Side chains at the interface of a minibinder and a Sulfolobaceae protein

A proline set within a helix, its ring offering a small nonpolar surface among charged neighbours, is the most distinctive residue of this site. It belongs to the target, a muconolactone isomerase domain-containing protein from Sulfolobaceae. All structures and binding effects here are computed, not measured, and may be mistaken.

Target sequence: MMLFLLWFKIKQPTNITQKQLMEIWKREAEAAMPAVKAGKIKGLYKVTGRREVVAIIDVNSHEELDGILETLPIVKELGHSLTIEVTAIHPYENFYELMKKLLQ

Starting binder, 89 residues: NGPSRRARRFRRELQRMIREGESDEDIVAFFLKFLSNGKYSKEDLKVIDEAKDELIEYLKREASSSDSEEASVSEAYISMVNKFVKAAR

The two are predicted to dock like this:
């Protein structure tokens, strides 16, 4: 289990309308739902008021993460306008257990 | 030995979901959830591969019967299924 925080940021592309962007986002949301239901996506949040999405994902490797990202309609259709910030994270209680162990 | 009881039930339920017209989202979620449940024997992996082939064939039919925008979701599901099976090996 490896957890990553993903921060998707989209700048409005110059070659599509806002309606077209909304349609791409709808398909992106639909594409993500099986992974949410299966528990691979631990959290999926739209950033209120901005063209951004935050996700927490559980994968077994960096290759699995990149493989999943390459399947996303938004990456395929809007890759030039899309930035994905990837941050490795882990459960806070695991960090706490580590601190207890190190202070022995 | 043959495939586990859990793997046999998984394949049977997947086939039922496809046959009875459950949503593509729920069918794919069910498949991915099974892959997340740990290590599999060689026999279980064979069942998973066969189930993957059945699911992919179904999703391709869905994609071919849909408009181009809805077909892109089915194609994303196909890609996701293939990549998750590969990662489970």
């Amino acid at each position: 289990m490896m957890l990553f925080l993903l921060w998707f940021k989209i700048k409005q592309p110059t070659n599509i309308t806002q309606k077209q962007l909304m349609e791409i986002w709808k398909r992106e949301a639909e594409a993500a739902m099986p992974a949410v239901k299966a528990g691979k996506i631990k959290g999926l949040y739209k950033v209120t008021g901005r063209r951004e999405v935050v996700a927490i994902i559980d994968v077994n490797s960096h290759e699995e993460l990149d493989g999943i990202l390459e399947t996303l309609p938004i990456v395929k259709e809007l890759g030039h306008s899309l930035t994905i910030e990837v941050t490795a994270i882990h459960p806070y209680e695991n960090f706490y257990e580590l601190m207890k162990k190190l202070l022995q | 030995n043959g495939p586990s009881r859990r793997a046999r039930r998984f394949r049977r339920e997947l086939q039922r979901m496809i046959r009875e017209g459950e949503s593509d989202e729920d069918i794919v979620a069910f498949f991915l959830k099974f892959l997340s449940n740990g290590k599999y024997s060689k026999e279980d992996l064979k069942v998973i591969d066969e189930a993957k082939d059945e699911l992919i064939e179904y999703l391709k039919r869905e994609a071919s019967s849909s408009d181009s925008e809805e077909a892109s979701v089915s194609e994303a599901y196909i890609s996701m299924v293939n990549k998750f099976v590969k990662a489970a090996r």

The binder's helix 2 lies against that proline, Pro34, and the target's nearby Lys37. Its helix 4 reaches from the target's Arg27 across to Glu64. Each round modifies the running best, and substitutions are carried forward only if they improve on it.

1. Is the variant with glutamate 25 to phenylalanine and glutamate 69 to glutamine better than the starting binder, worse, or tied? Far worse, by prediction. In helix 2, Glu25 rests against the target's Met33, Pro34 and Lys37 and forms a salt bridge with that lysine, while Glu69 in helix 4 pairs with the target's Arg27. The variant cannot be placed reliably on the target. Losing both charge pairs is a plausible cause, though the substitutions cannot be judged separately.

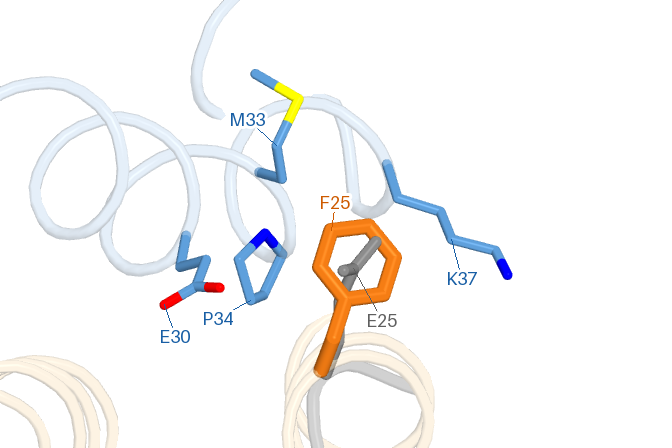
Glutamate 25 to phenylalanine, with the old side chain in gray, the new one in orange, and target Glu30, Met33, Pro34 and Lys37 in blue. Throughout, dashed lines are the polar contacts of just the one model drawn; the discussion ignores those that don't recur across predictions.

2. Would you expect aspartate 26 to glutamine, with glutamate 69 to histidine, to destabilise the complex? Yes, it is predicted to be greatly destabilised. The binder's Asp26 makes another salt bridge to target Lys37, so this pair again removes an acid from each helix. Neither replacement is negatively charged, which may explain why no dependable bound structure emerges.

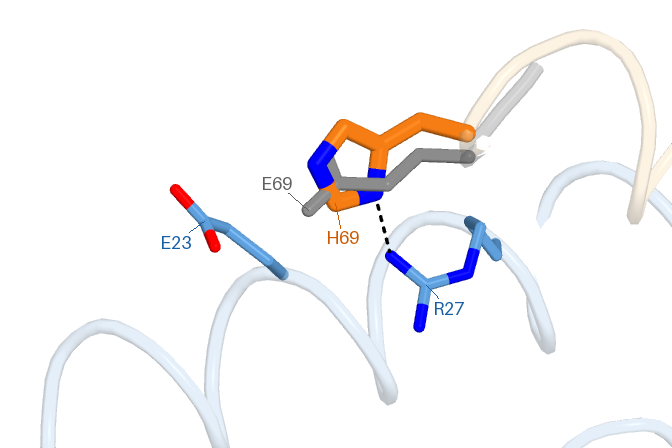
Glutamate 69 to histidine, beside target Glu23 and Arg27.

3. True or false: relative to the running best, glutamate 69 to aspartate would favor binding? False; predicted binding is about the same. The shorter acid keeps the salt bridge to target Arg27 and remains near the like charge of target Glu23. Either length seems acceptable here, and the starting binder stays.

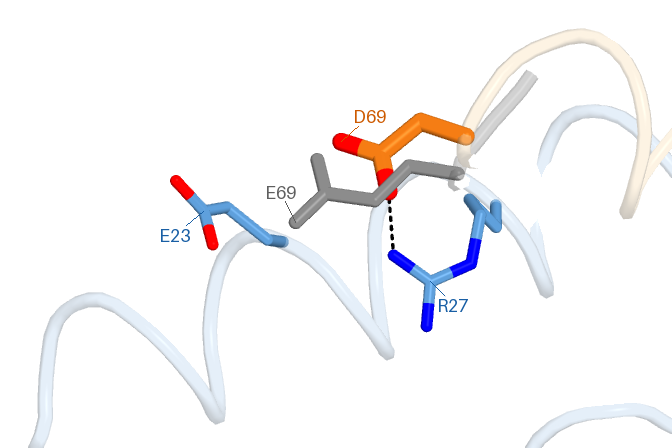
Glutamate 69 to aspartate, beside target Glu23 and Arg27.

4. What happens to binding with serine 72 to leucine and tyrosine 77 to arginine? It is expected to fall sharply. In helix 4, Ser72 hydrogen-bonds to target Arg27, while Tyr77 lies over the target's Glu30, Ala31 and Pro34 and bonds to the Glu30 backbone. The variant's contacts are too uncertain to read. Leucine cannot make the serine's side-chain bond, and arginine puts a flexible, charged group where a ring fitted, so either could be responsible.

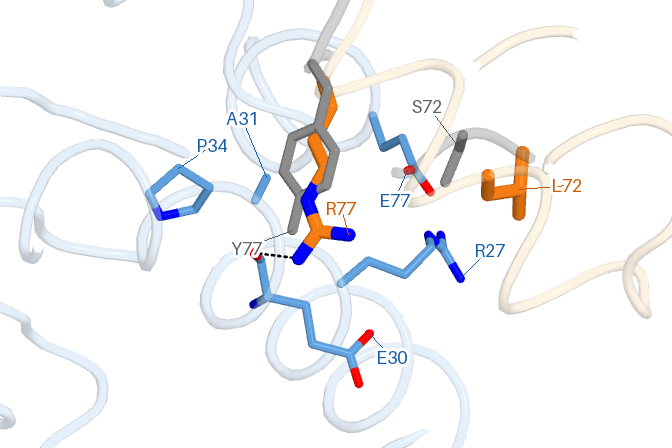
Tyrosine 77 to arginine and serine 72 to leucine, with the target's Arg27, Glu30, Ala31 and Pro34.

5. Can you tell what tyrosine 77 to tryptophan does to affinity? It raises the predicted affinity, and this variant becomes the running best. Tryptophan no longer leans on target Glu30 but keeps the hydrogen bond to its backbone. It still covers the target's Ala31 and Pro34, and adds a bond to the Ala31 backbone. The indole probably suits this patch because it combines a broad nonpolar face with a hydrogen-bond donor.

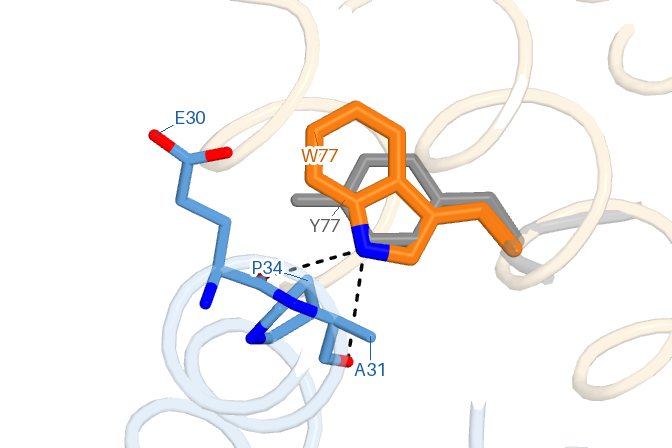
Tyrosine 77 to tryptophan, with target Glu30, Ala31 and Pro34.

6. Would a colleague be justified in expecting poorer binding from serine 79 to lysine with methionine 80 to phenylalanine? Yes, modelled binding is weaker. Binder position 79 touches target Thr71 either way. Met80 only grazes the target's Ala31, Ala35 and Thr71, whereas phenylalanine presses on its Ile68. Some contacts appear elsewhere, including a backbone hydrogen bond from binder Leu35 to target Lys40. However, the binder's Ser72 and Ala76 lose the target's Arg27 and Pro73 respectively, and binder Glu70 approaches the like charge of target Glu30. The pair seems to shift the interface unfavorably.

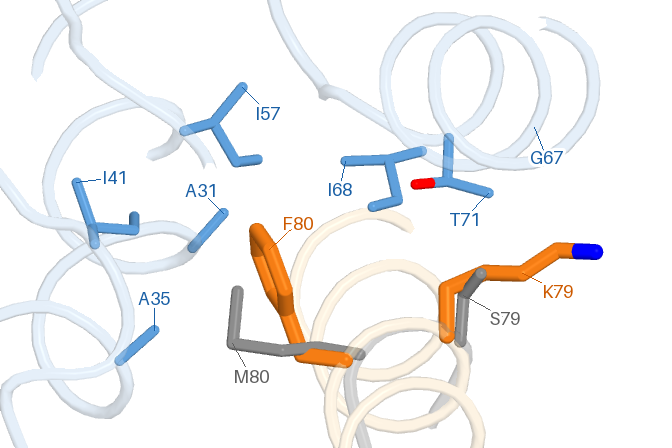
Methionine 80 to phenylalanine and serine 79 to lysine, with the old binder overlaid on the new pose near target Ala31, Ala35, Ile68 and Thr71.

7. How would you tag lysine 33 to tyrosine: better, worse or a tie? A predicted tie, so lysine stays. Both side chains reach from helix 2 to target Ala38. The ring finds no additional partner, which suggests that the lysine's hydrocarbon stem is enough for this small contact.

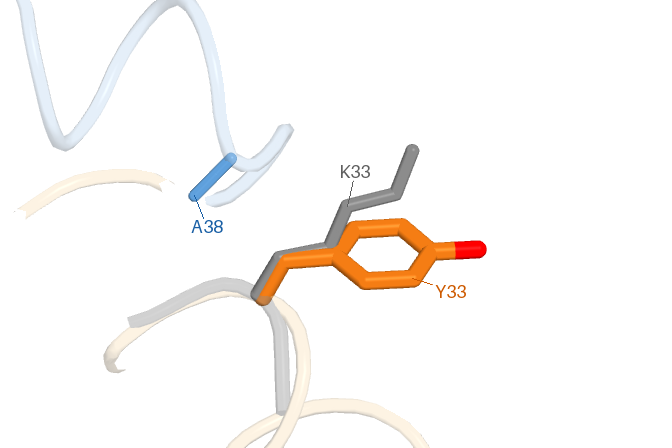
Lysine 33 to tyrosine, beside target Ala38.

8. Should leucine 32 to histidine, with lysine 33 to serine, destabilise the complex? Yes, computed stability drops steeply. The binder's Leu32 sits against target Pro34, and its Lys33 against target Ala38. No trustworthy arrangement is found for the variant. A more polar ring and a short hydroxyl side chain may cover these nonpolar residues poorly, but their separate costs are unknown.

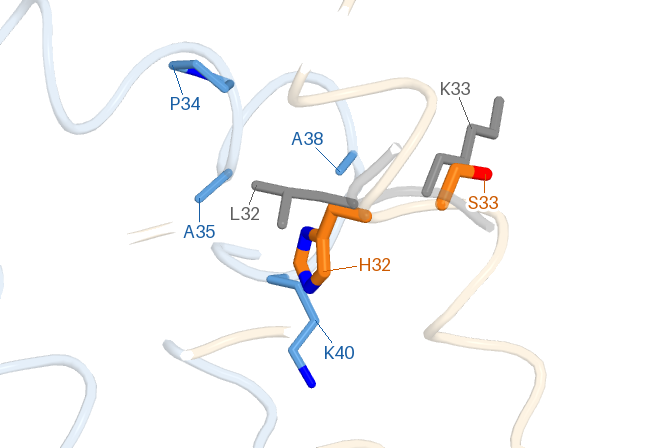
Leucine 32 to histidine and lysine 33 to serine, overlaid on the earlier design's pose near target Pro34, Ala35, Ala38 and Lys40.

9. True or false: leucine 32 to alanine, with phenylalanine 84 to tyrosine, would favor binding? False; the pair is predicted to disfavor it strongly. Alanine removes most of the side chain that meets target Pro34. Tyrosine adds a hydroxyl to a helix 4 ring that now touches the target's Lys40, Glu64 and Ile68. The variant's placement is unreliable, so lost packing and an awkward hydroxyl both remain possible explanations.

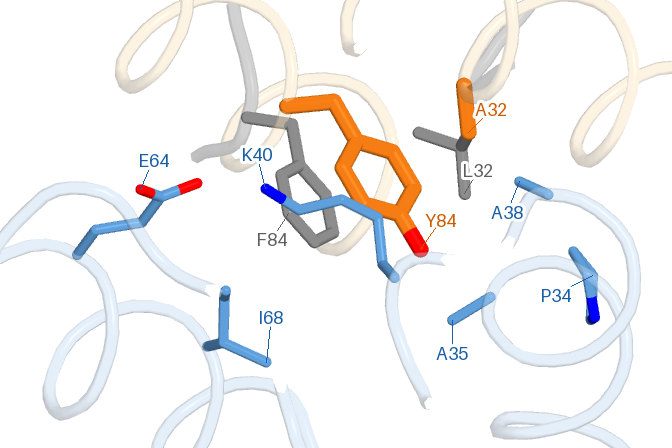
Phenylalanine 84 to tyrosine and leucine 32 to alanine, overlaid on the earlier design's pose near target Pro34, Lys40, Glu64 and Ile68.

10. What happens to binding with alanine 87 to serine? It is predicted to go up, and serine joins the running best. Near the end of helix 4, both residues touch target Glu64. A small polar group may be more comfortable beside that acid, but the unchanged contact does not explain the gain.

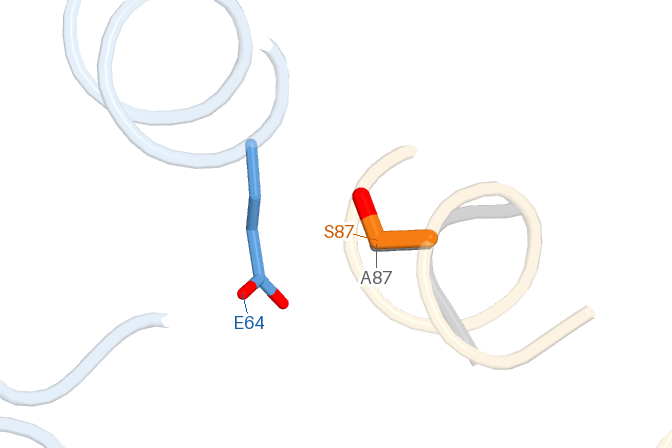
Alanine 87 to serine, beside target Glu64.

11. What do glutamate 69 to aspartate and phenylalanine 84 to valine together do to affinity? They raise it in the model, and both are kept. Binder Asp69 retains the salt bridge to target Arg27 and is now clear of target Glu23. Valine keeps the target's Lys40 and Ile68 but leaves its Glu64. Elsewhere, binder Leu32 gains target Ala35, while binder Ser72 loses its bond to Arg27. The tie in round 3 points tentatively to valine, but the background differs and reduced repulsion could also contribute.

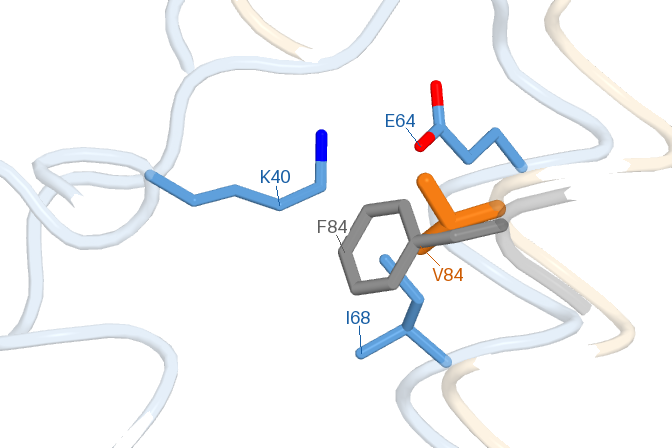
Phenylalanine 84 to valine, with target Lys40, Glu64 and Ile68.

12. A colleague thinks alanine 29 to isoleucine weakens binding; does the prediction agree? Yes, and by a wide margin. Binder Ala29 fits against the target's Pro34 and Lys37. Isoleucine keeps both and also reaches target Ala38, but binder Asp26 loses its salt bridge and binder Glu25 no longer nestles against the target's Met33 and Lys37. The branched side chain probably crowds its neighbours out of position.

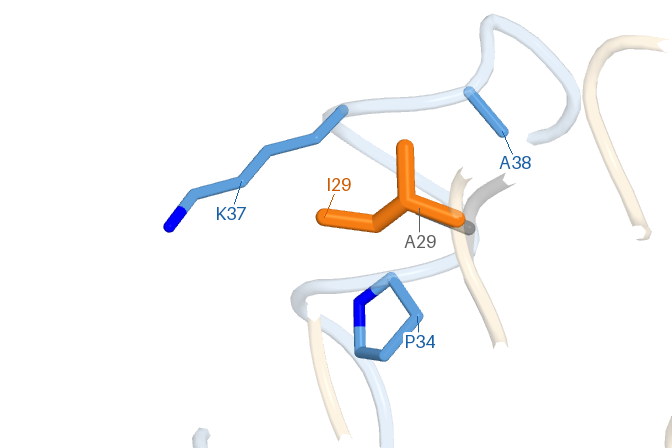
Alanine 29 to isoleucine, with target Pro34, Lys37 and Ala38.

13. Better, worse or tied: where does aspartate 26 to alanine belong? It is computed to be far worse. The salt bridge to target Lys37 disappears, and alanine finds no lasting partner. Binder Val84 also loses target Ile68, although binder Ser87 gains a hydrogen bond to target Glu64. Because this substitution comes alone, it supports the inference that the acid at position 26 matters.

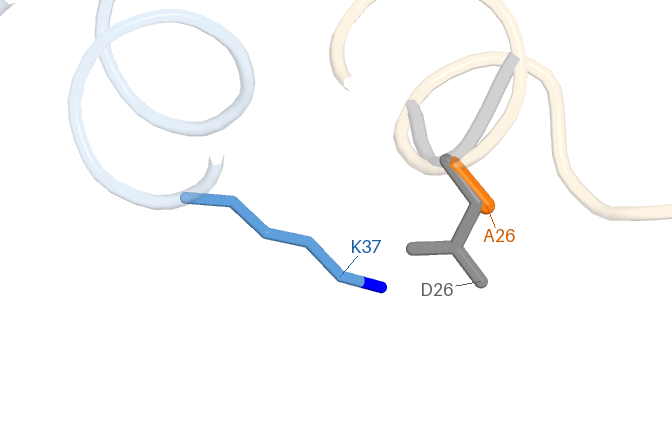
Aspartate 26 to alanine, beside target Lys37.

14. Would you expect lysine 83 to valine, with serine 87 to glycine, to destabilise the complex? No, it is predicted to be stabilised, and both enter the running best. Where lysine touches only target Gly67, valine meets the target's Glu64, Gly67 and Ile68. Glycine trades the serine's Glu64 contact for a backbone hydrogen bond to target Asn60. Compact nonpolar packing and a more flexible helix end could each help.

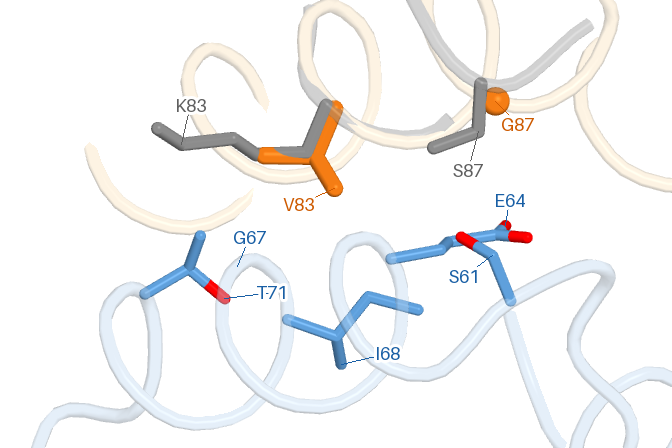
Lysine 83 to valine and serine 87 to glycine, with target Ser61, Glu64, Gly67, Ile68 and Thr71.

15. True or false: aspartate 69 to leucine, with valine 83 to proline, would favor binding? False; expected binding is much poorer. Leucine cannot replace the salt bridge to target Arg27. Proline lacks a backbone hydrogen-bond donor and may distort helix 4 where valine meets the target's Glu64, Gly67 and Ile68. Without a credible bound structure, neither explanation can be singled out.

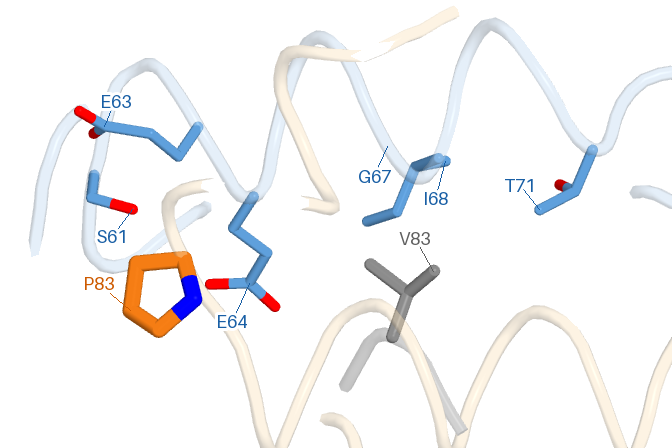
Valine 83 to proline, overlaid on the earlier design's pose near target Glu64, Gly67 and Ile68.

16. What becomes of binding with valine 28 to leucine and serine 79 to asparagine? It goes down in the prediction. Both larger residues keep their old partners, target Pro34 and Thr71 respectively. However, binder Val83 loses target Ile68, and binder Gly87 loses its bond to target Asn60. Added bulk at either position may ease the end of helix 4 away.

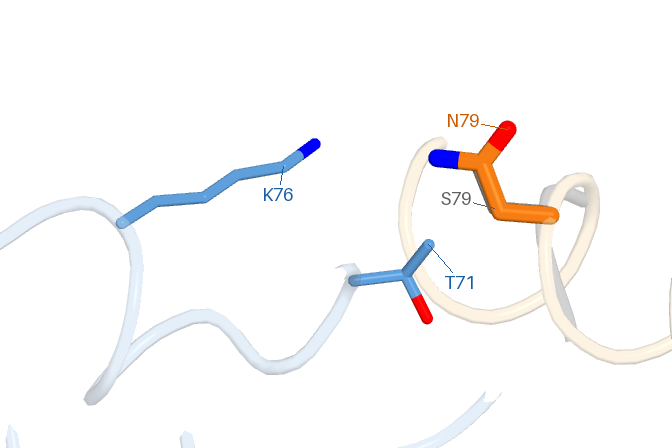
Serine 79 to asparagine, with target Thr71 and Lys76.

17. Can you say what alanine 29 to serine does to affinity? It leaves the computed affinity about unchanged, so alanine stays. Serine still touches target Pro34, gives up target Lys37, and hydrogen-bonds to the target backbone at Pro34 and Ala38. Those bonds may merely repay the lost contact and the cost of taking a hydroxyl out of water. Together with round 12, this suggests that the position needs a small residue.

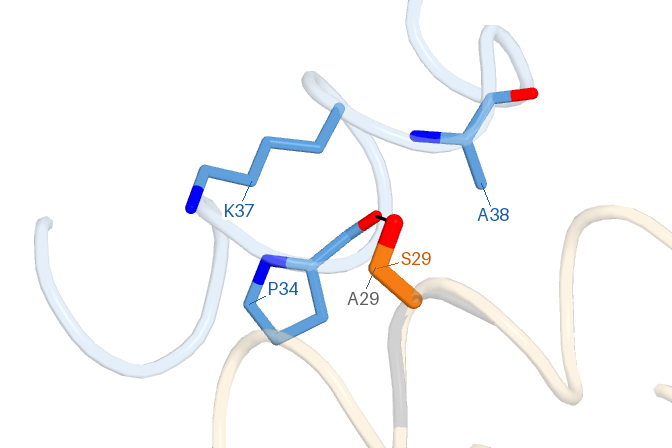
Alanine 29 to serine, with target Pro34, Lys37 and Ala38.

The overall best is the design from round 14, predicted to bind far better than the start, with a confidently modelled interface. It carries Asp69, Trp77, Val83, Val84 and Gly87, all in helix 4. In its model, binder Ser72 again bonds to target Arg27, and binder Val84 touches only target Lys40.

Final binder: NGPSRRARRFRRELQRMIREGESDEDIVAFFLKFLSNGKYSKEDLKVIDEAKDELIEYLKREASSSDSDEASVSEAWISMVNVVVKGAR

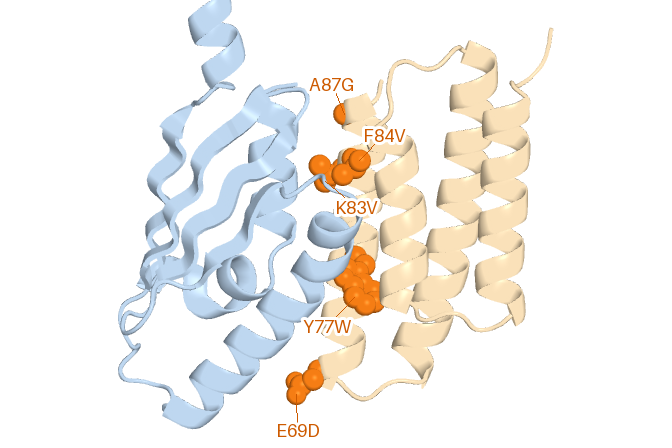
The final complex, with the target in pale blue, the binder in pale orange, and side chains that differ from the start as orange spheres.

The predictions favor acids facing the target's Lys37 and Arg27: binder Glu25 and Asp26 for the lysine, and aspartate or glutamate at position 69 for the arginine. The evidence is clearest for Asp26, since the other charges are removed only in paired substitutions. Around target Pro34, they favor tryptophan at binder position 77, for its broad face and its bonds to the backbone, and alanine or serine at 29. The binder's nonpolar Val28 and Leu32 appear worth keeping, while position 33 accepts lysine or tyrosine.

Toward the target's Asn60, Glu64, Ile68 and Lys40, the predictions favor a compact end to helix 4, with valines at 83 and 84 and glycine at 87, though each arrives with another substitution. They argue against bulk at binder position 29 and against removing the salt-bridging acids. More tentatively, on paired evidence, they disfavor arginine at 77, larger residues at 72, 79 and 80, and proline at 83.